# Side-chain swaps in a minibinder against orotate phosphoribosyltransferase

The target was orotate phosphoribosyltransferase from Chloroflexota.

Target sequence: MPVDPEVIEALRASGAYLEGHFQLTSGRHSGQYLEKFNLLQWPQYTELVCKKMAEHGRSFAPATIAGPTTGGVLLAYEVARQLGVRGIFCESDDAGGRSFQRGFKLQPGERVMIVDDIVTTGGSLVDTIEAVRKAGGEPVCVSAIADRTGGKVQFGDVPFIPATEVVMESYPGDDCPLCKQGVPLKVT

Starting minibinder: QEKYDIYLAHRAKAKALLAQIKNPEIRRRAMDEAKKYPGQNPDLANEDLSARIVEMMQEYVAEDASQ

Predicted complex (target, then binder):
């Protein structure tokens, strides 16, 4: 279940999952790149991947779906629409974390499902879990379109069920087989 | 759960250290390097990455103090 072919196909068809030769922001090179807004600009593809996330979250009976800015805003809206609940989002604060602004409030113990687009380190999701708890809510589960960590990132006692795993290989920029093959490099 | 709690403690310490940096250019470099570090080390677990980021922030705090 770690790779969902339907989600992978949506990522490819939308142009969000690219193959080639890429320089990542880390300086490493990769034969693959995830450009999430190539998918997220299309409601039809967004609906499809959010269906998988909504299916994973339904049994947790969330009253609210929350996501971090920016991709999480769109995902929280669409998952909330599919589950018939409300969607909210948290933004960076001045203390290096995240908070719910815009007047969003949670009732004490309110059940919150947390969603995001691509999990690399999970830092924004950790901040979102903390934001939910500080607002008095209960984070009941976490989902995302894609986990590219191979399951290495987890959120303590809060279950994490992504729509798909994505395998991405990377190389040091000074020891890259694609450079040695002469494949043109695209800086991301 | 124990590894996750360690990771959370490291994140809190790194944020506290970053807040100590007064020079805005040093603070920007610290944030940029911490942001890039996990992608540079894809095989490390989160608690190991966060431990190293704490060490980085301590080094930048020391650089800032030497101003």
């Amino acid at each position: 279940m770690p790779v969902d072919p339907e989600v992978i196909e949506a990522l490819r068809a939308s142009g969000a999952y690219l193959e080639g030769h890429f320089q990542l922001t880390s300086g490493r090179h990769s034969g693959q790149y995830l450009e999430k807004f190539n998918l997220l600009q299309w409601p039809q593809y967004t609906e499809l991947v959010c269906k998988k996330m909504a299916e994973h979250g339904r049994s947790f009976a969330p009253a609210t779906i929350a996501g971090p800015t920016t991709g999480g805003v769109l995902l929280a809206y669409e998952v909330a629409r599919q589950l018939g609940v409300r969607g909210i989002f948290c933004e960076s604060d001045d203390a290096g974390g995240r908070s719910f602004q815009r007047g969003f409030k949670l009732q004490p113990g309110e059940r919150v499902m947390i969603v995001d687009d691509i999990v690399t380190t999970g830092g924004s999701l950790v901040d979102t879990i903390e934001a939910v708890r500080k607002a008095g809510g209960e984070p009941v589960c976490v989902s995302a379109i894609a986990d590219r960590t191979g399951g290495k990132v987890q959120f303590g006692d809060v279950p994490f069920i992504p729509a798909t795993e994505v395998v991405m290989e990377s190389y040091p920029g000074d020891d890259c087989p694609l450079c040695k093959q002469g494949v043109p490099l695209k800086v991301t | 759960q124990e590894k996750y709690d360690i990771y959370l403690a490291h994140r809190a310490k790194a944020k506290a250290l970053l807040a100590q940096i007064k020079n805005p250019e040093i603070r920007r470099r610290a944030m940029d390097e911490a942001k890039k570090y996990p992608g540079q080390n894809p095989d490390l677990a989160n608690e190991d990455l966060s431990a190293r980021i704490v060490e980085m922030m301590q080094e930048y705090v020391a650089e800032d103090a030497s101003q």

All structures and all changes in binding were predictions, not measurements.

## 1. Y7G

The Y7G candidate was predicted to bind far worse than the starting design, which remained the incumbent. Y7, in the binder's first helix, had only grazed target T121, G123 and V126, yet without it the binder could not be placed reliably. Glycine may have destabilized the helix or left a cavity.

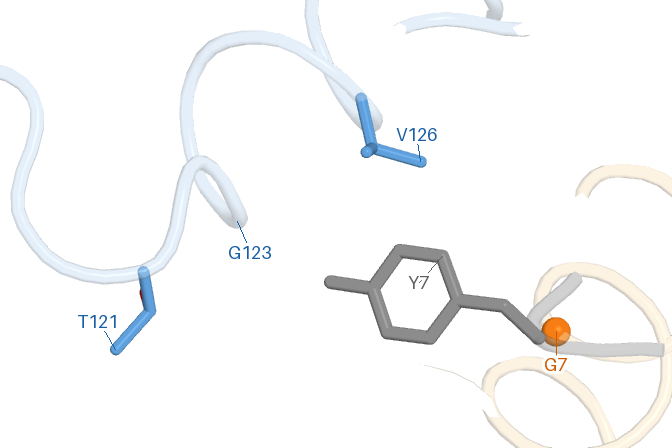
Y7G beside target T121, G123 and V126, with the old side chain gray, the new residue orange and the target's residues blue. Throughout, dashed lines are the polar contacts of just the one model drawn; the text counts only contacts that most of the models share.

## 2. Y4V and P42M

With Y4V and P42M, predicted affinity fell sharply. In the incumbent, Y4 of helix 1 lay against target F155 and G156, and the loop residue P42 against target R28. The candidate had no dependable binding mode, and either swap could have been responsible.

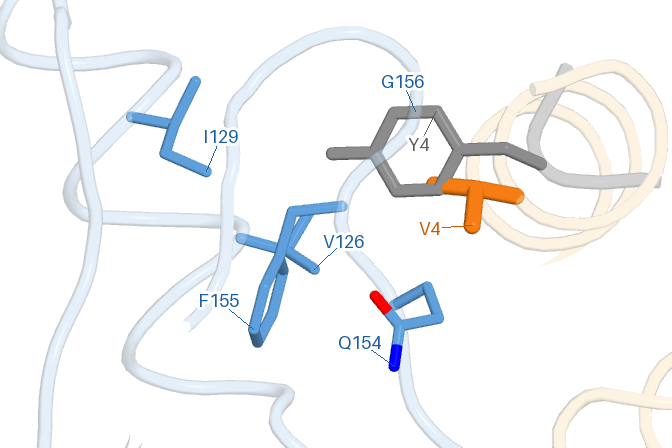
Y4V laid onto the incumbent's pose, near target V126, F155 and G156.

## 3. L8M, P38M and Q40M

Together, L8M, P38M and Q40M were predicted to impair binding. M8 in helix 1 met target V126 more fully, while M38 and M40 in helix 2 stayed against target T121 and S26, respectively. Methionine could not reproduce Q40's hydrogen bond to the S26 backbone, although binder G39 gained one to S26. Binder Q1 also lost its contacts. The added nonpolar surface apparently did not offset these losses.

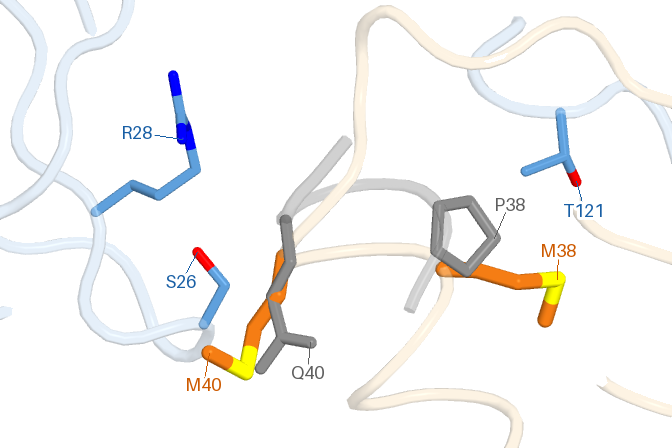
Q40M and P38M with target S26, R28 and T121.

## 4. Q1A and Q40E

The pair Q1A and Q40E left predicted affinity about the same and was not kept. At the binder's N-terminus, alanine gave up contact with target G156 and a hydrogen bond to the target's D157 backbone. E40 still touched target S26 without bonding to its backbone, and a new hydrogen bond from binder G39 to S26 may have compensated.

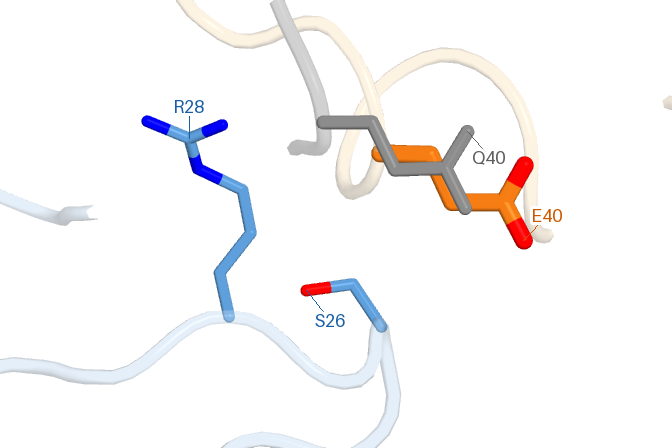
Q40E beside target S26 and R28.

## 5. Y4R and R11Y

The candidate carrying Y4R and R11Y was expected to be a much weaker binder. R11, in helix 1, had formed a salt bridge with target D127, hydrogen-bonded to the target's G123 backbone and rested against G123 and V126. With both it and Y4 replaced, no credible complex emerged, and the two effects could not be separated.

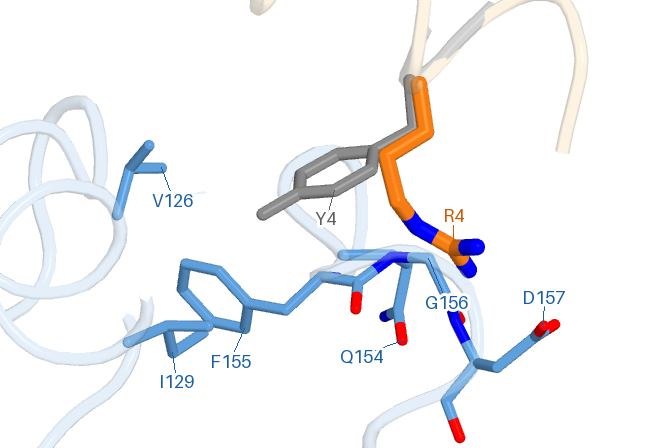
Y4R laid onto the incumbent's pose, near target Q154, F155 and G156.

## 6. R11G and D43Q

Combining R11G with D43Q was predicted to impair binding severely, and the binder's placement became uncertain. The loop residue D43 had only brushed target K152, whereas glycine removed the whole side chain that paired with target D127. The loss of R11 was thus the likelier cause, though it was not isolated here.

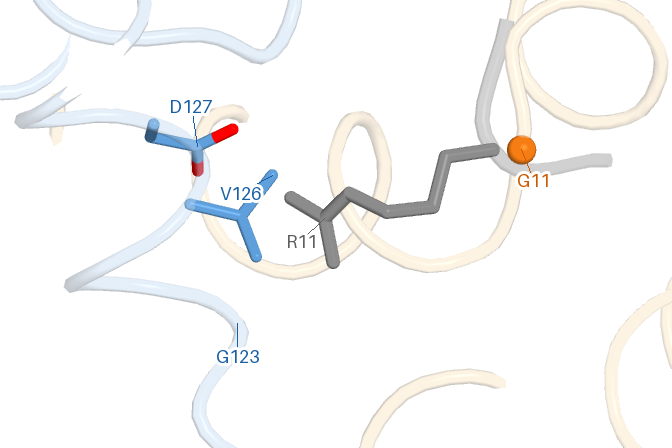
R11G superposed on the incumbent's pose, with target G123, V126 and D127.

## 7. D43E

On its own, D43E made no appreciable difference to predicted binding, so the incumbent stood. Glutamate kept the negative charge and added a methylene of reach, but like aspartate it made only glancing contact with target K152.

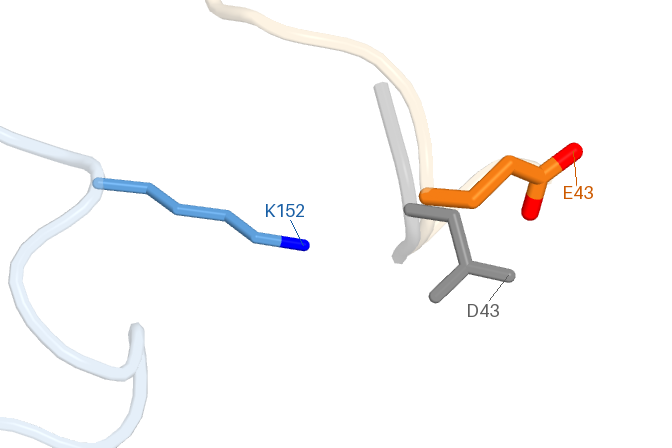
D43E near target K152.

## 8. Q1R, L8S and D43Q

Predicted affinity fell with Q1R, L8S and D43Q. The swaps altered the terminal residue that had met target G156 and D157, along with two residues lightly touching target V126 and K152. Serine's modest helix propensity might have contributed, but the modelled complex was too uncertain to show a cause.

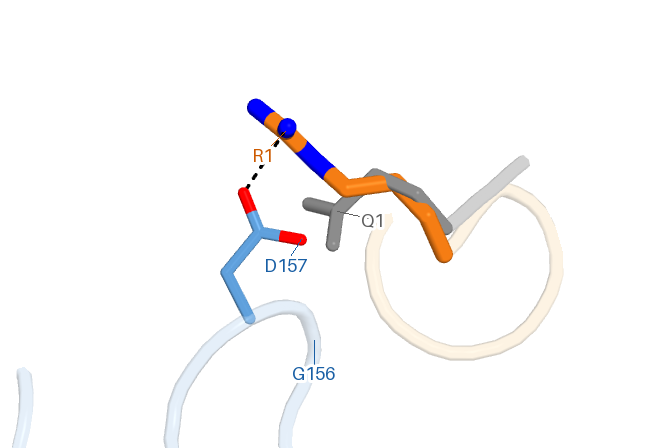
Q1R with target G156 and D157.

## 9. Y4N

The Y4N candidate was predicted to bind about as well as the incumbent and was not adopted. N4 traded target F155 and G156 for Q154, hydrogen-bonding to its backbone, and the binder shifted. Binder Y7, M31 and D43 gained contacts with target T121, D94 and R28, respectively, while binder Q1 disengaged and K15 left target G96. A ring at position 4 therefore seemed dispensable when other contacts took over.

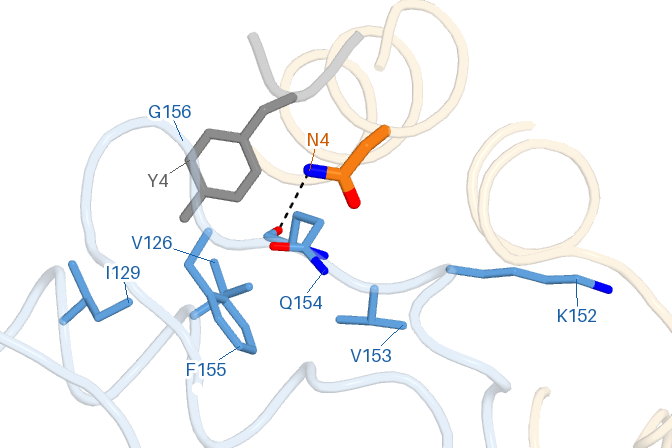
Y4N among target V126, Q154, F155 and G156.

## 10. Q40F

With Q40F, the binder was predicted to bind more weakly. The phenyl ring could not replace glutamine's hydrogen bond to target S26, and in a shifted pose the F40 backbone bonded to that of target Q154. Binder R27 and M31 reached target D94 and G96, but these gains apparently did not repay the loss of the original arrangement.

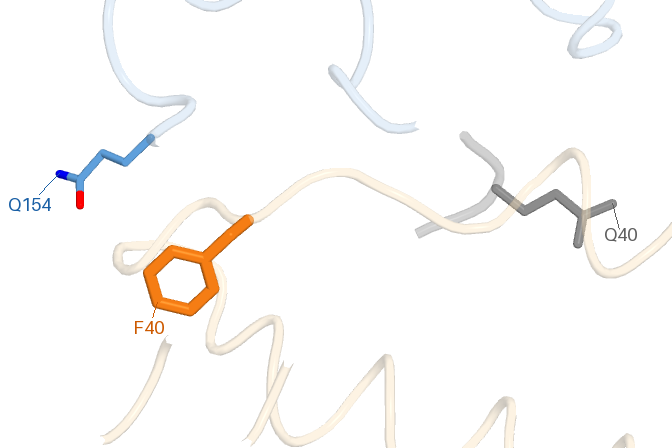
Q40F near target Q154, with the incumbent laid onto the new pose.

## 11. P38V, P42N and D43E

The combination of P38V, P42N and D43E was predicted to bind better and became the incumbent. V38 eased away from target T121, which binder N46 now contacted more closely. N42 settled against target T120, and E43 took over the contact with target R28, adding a salt bridge. Binder Q1's contacts faded, as did that of K15 with target G96. Because D43E alone had been neutral, removing the prolines may have let the loop present its acid to R28, though no single swap could be credited.

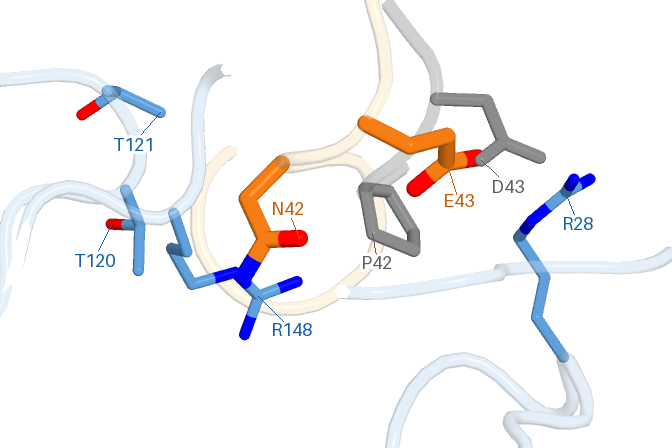
P42N and D43E with target R28, T120, T121 and R148, the previous binder laid onto the new pose.

## 12. R27H

Predicted affinity rose with R27H, which was carried forward. Arginine at this helix 2 position had made no lasting contact, whereas histidine hydrogen-bonded to the backbone of target D94. Binder L18 also came to rest on target A95. The shorter, less flexible side chain plausibly let the binder sit more snugly against this target loop.

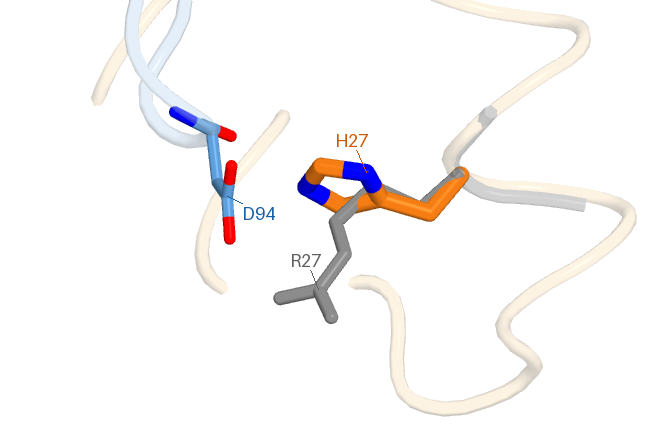
R27H beside target D94.

## 13. L8E, R11A and E43D

A candidate with L8E, R11A and E43D was predicted to bind far worse, and no reliable complex was found. Alanine could not form R11's salt bridge to target D127, and E8 put an acid near target E130. Binder E43, by then touching target R28 and paired with target R148, was shortened. Each swap could have degraded the match of charges.

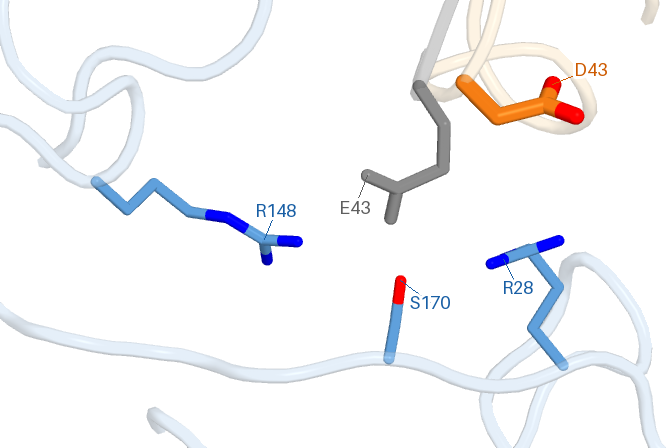
E43D laid onto the incumbent's pose, with target R28, R148 and S170.

## 14. Q1N and I53V

With Q1N and I53V, the design was predicted to bind more tightly, and both swaps were retained. Q1 had only skimmed target G156 and D157, and N1 made no persistent contact. Position 53, in helix 3, had none before or after. The contacts did not explain the gain.

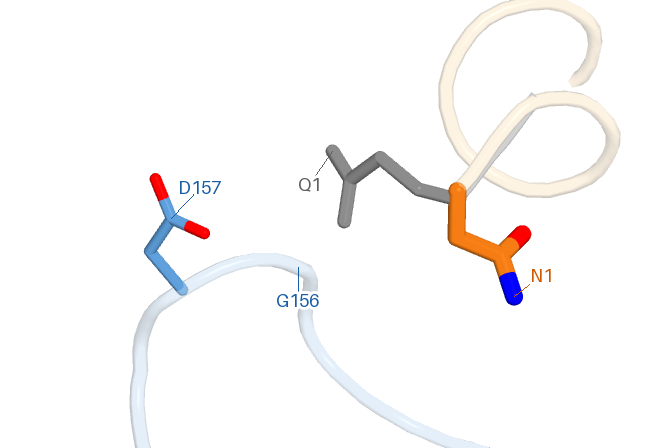
Q1N near target G156 and D157.

## 15. R11Y

Taken alone, R11Y was predicted to impair binding greatly. Tyrosine touched target G123 and hydrogen-bonded to target D127, but the salt bridge was gone. Binder Y4 moved from target F155 and G156 to T121 and V153, and binder L18 lost target A95. A neutral hydrogen bond appeared to be a poor substitute for arginine's charge, consistent with every earlier candidate that lacked R11.

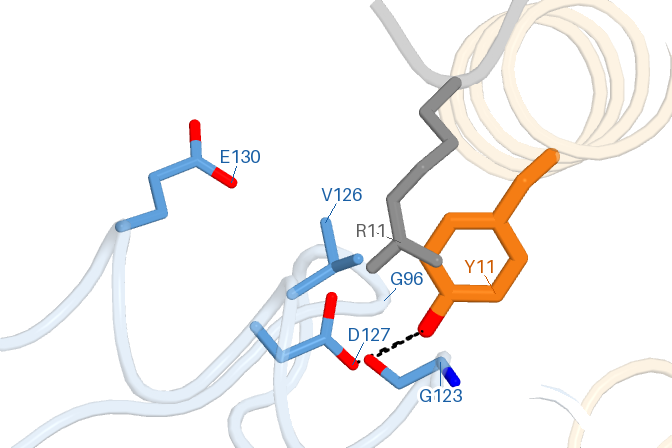
R11Y among target G123, V126, D127 and E130.

## 16. R11S, N46F and L49E

Predicted affinity dropped steeply with R11S, N46F and L49E, leaving no trustworthy pose. In helix 3, N46 had hydrogen-bonded to the backbone of target T121, a role unsuited to a phenyl ring, and L49 had lightly touched the same residue. Losing R11 might have sufficed, so the cost of the other swaps stayed unknown.

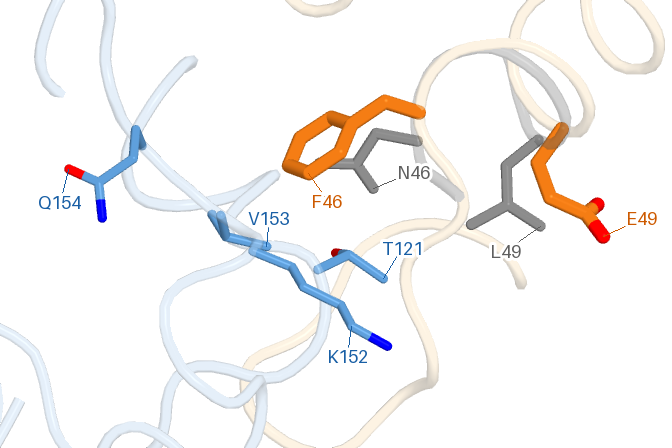
N46F and L49E superposed on the incumbent's pose, near target T121, K152, V153 and Q154.

## 17. K15I, N42G and L49F

The swaps K15I, N42G and L49F were expected to give a far weaker binder. Isoleucine could not maintain the salt bridge from K15, in helix 1, to target E130. Glycine removed the side chain beside target T120, and F49 added bulk near target T121. The candidate could not be docked convincingly despite retaining R11, suggesting that the arginine needed support.

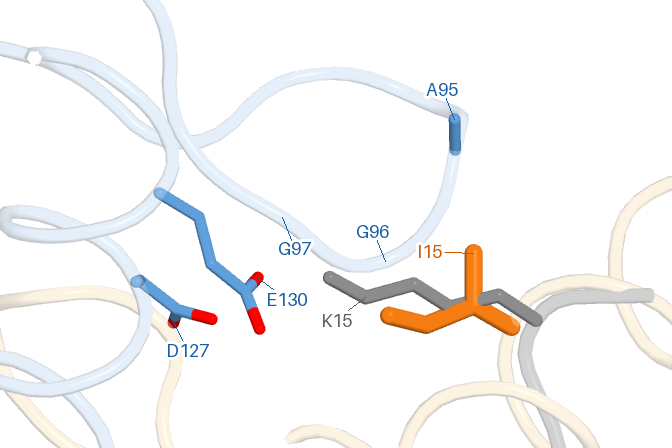
K15I laid onto the incumbent's pose, with target G96, D127 and E130.

## 18. Y4F

The Y4F candidate was predicted to bind much more weakly, and the incumbent stood. Lacking the hydroxyl, the ring kept target F155 but exchanged G156 for V126 and Q154. Binder Y7, L8 and R11 gained contacts around target G123 and V126, so the contacts did not readily explain so large a fall. Since asparagine had been tolerated in the starting design, an uncharged polar group may have mattered here.

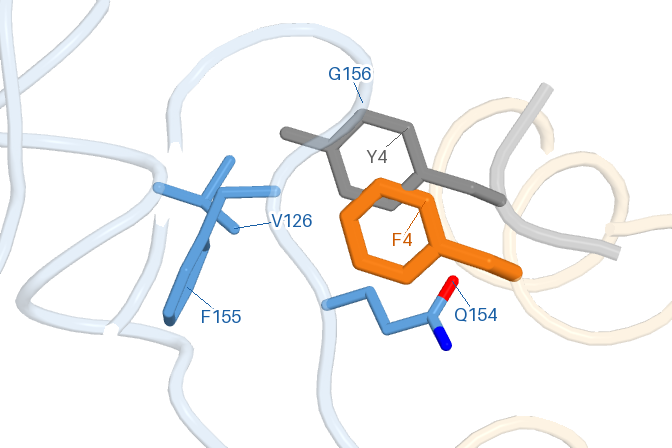
Y4F with target V126, Q154, F155 and G156.

## The final design and the target's preferences

The best design was candidate 14, which carried Q1N, R27H, P38V, P42N, D43E and I53V. It was predicted to bind far better than the start, and its interface was modelled with confidence.

Final sequence: NEKYDIYLAHRAKAKALLAQIKNPEIHRRAMDEAKKYVGQNNELANEDLSARVVEMMQEYVAEDASQ

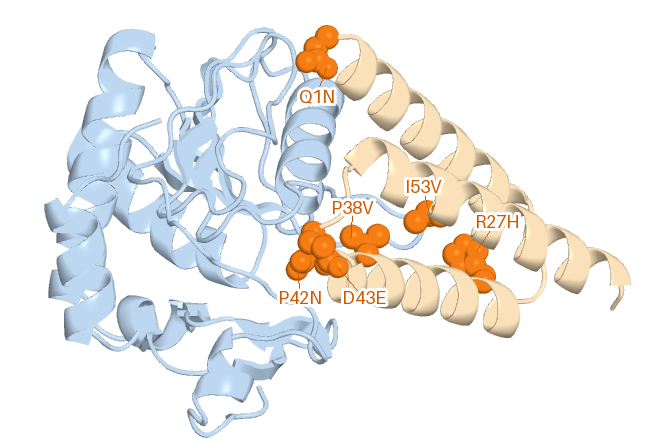
The final complex, with the target pale blue, the binder pale orange and the side chains that differ from the start as orange spheres.

The predictions favored positive charge on binder helix 1 facing the target's acidic helix, with R11 paired to target D127 and K15 to target E130. The evidence was strongest for R11. They also favored keeping Y7 despite its sparse contacts, and Y4 against target F155 and G156, with asparagine a tolerated alternative at position 4.

Elsewhere, they favored histidine at binder position 27, bonded to the backbone of target D94, accompanied by nonpolar L18 on target A95 and M31 on target D94. Polar N42 and N46 met target T120 and T121, and acidic E43 met target R28, although the swaps at 38, 42 and 43 were seen to help only as a set. The N-terminal contacts appeared expendable.

The predictions disfavored replacing R11, placing glycine at position 7, and placing phenylalanine at position 4 or 40. Extra nonpolar contact was not by itself a sign of tighter predicted binding.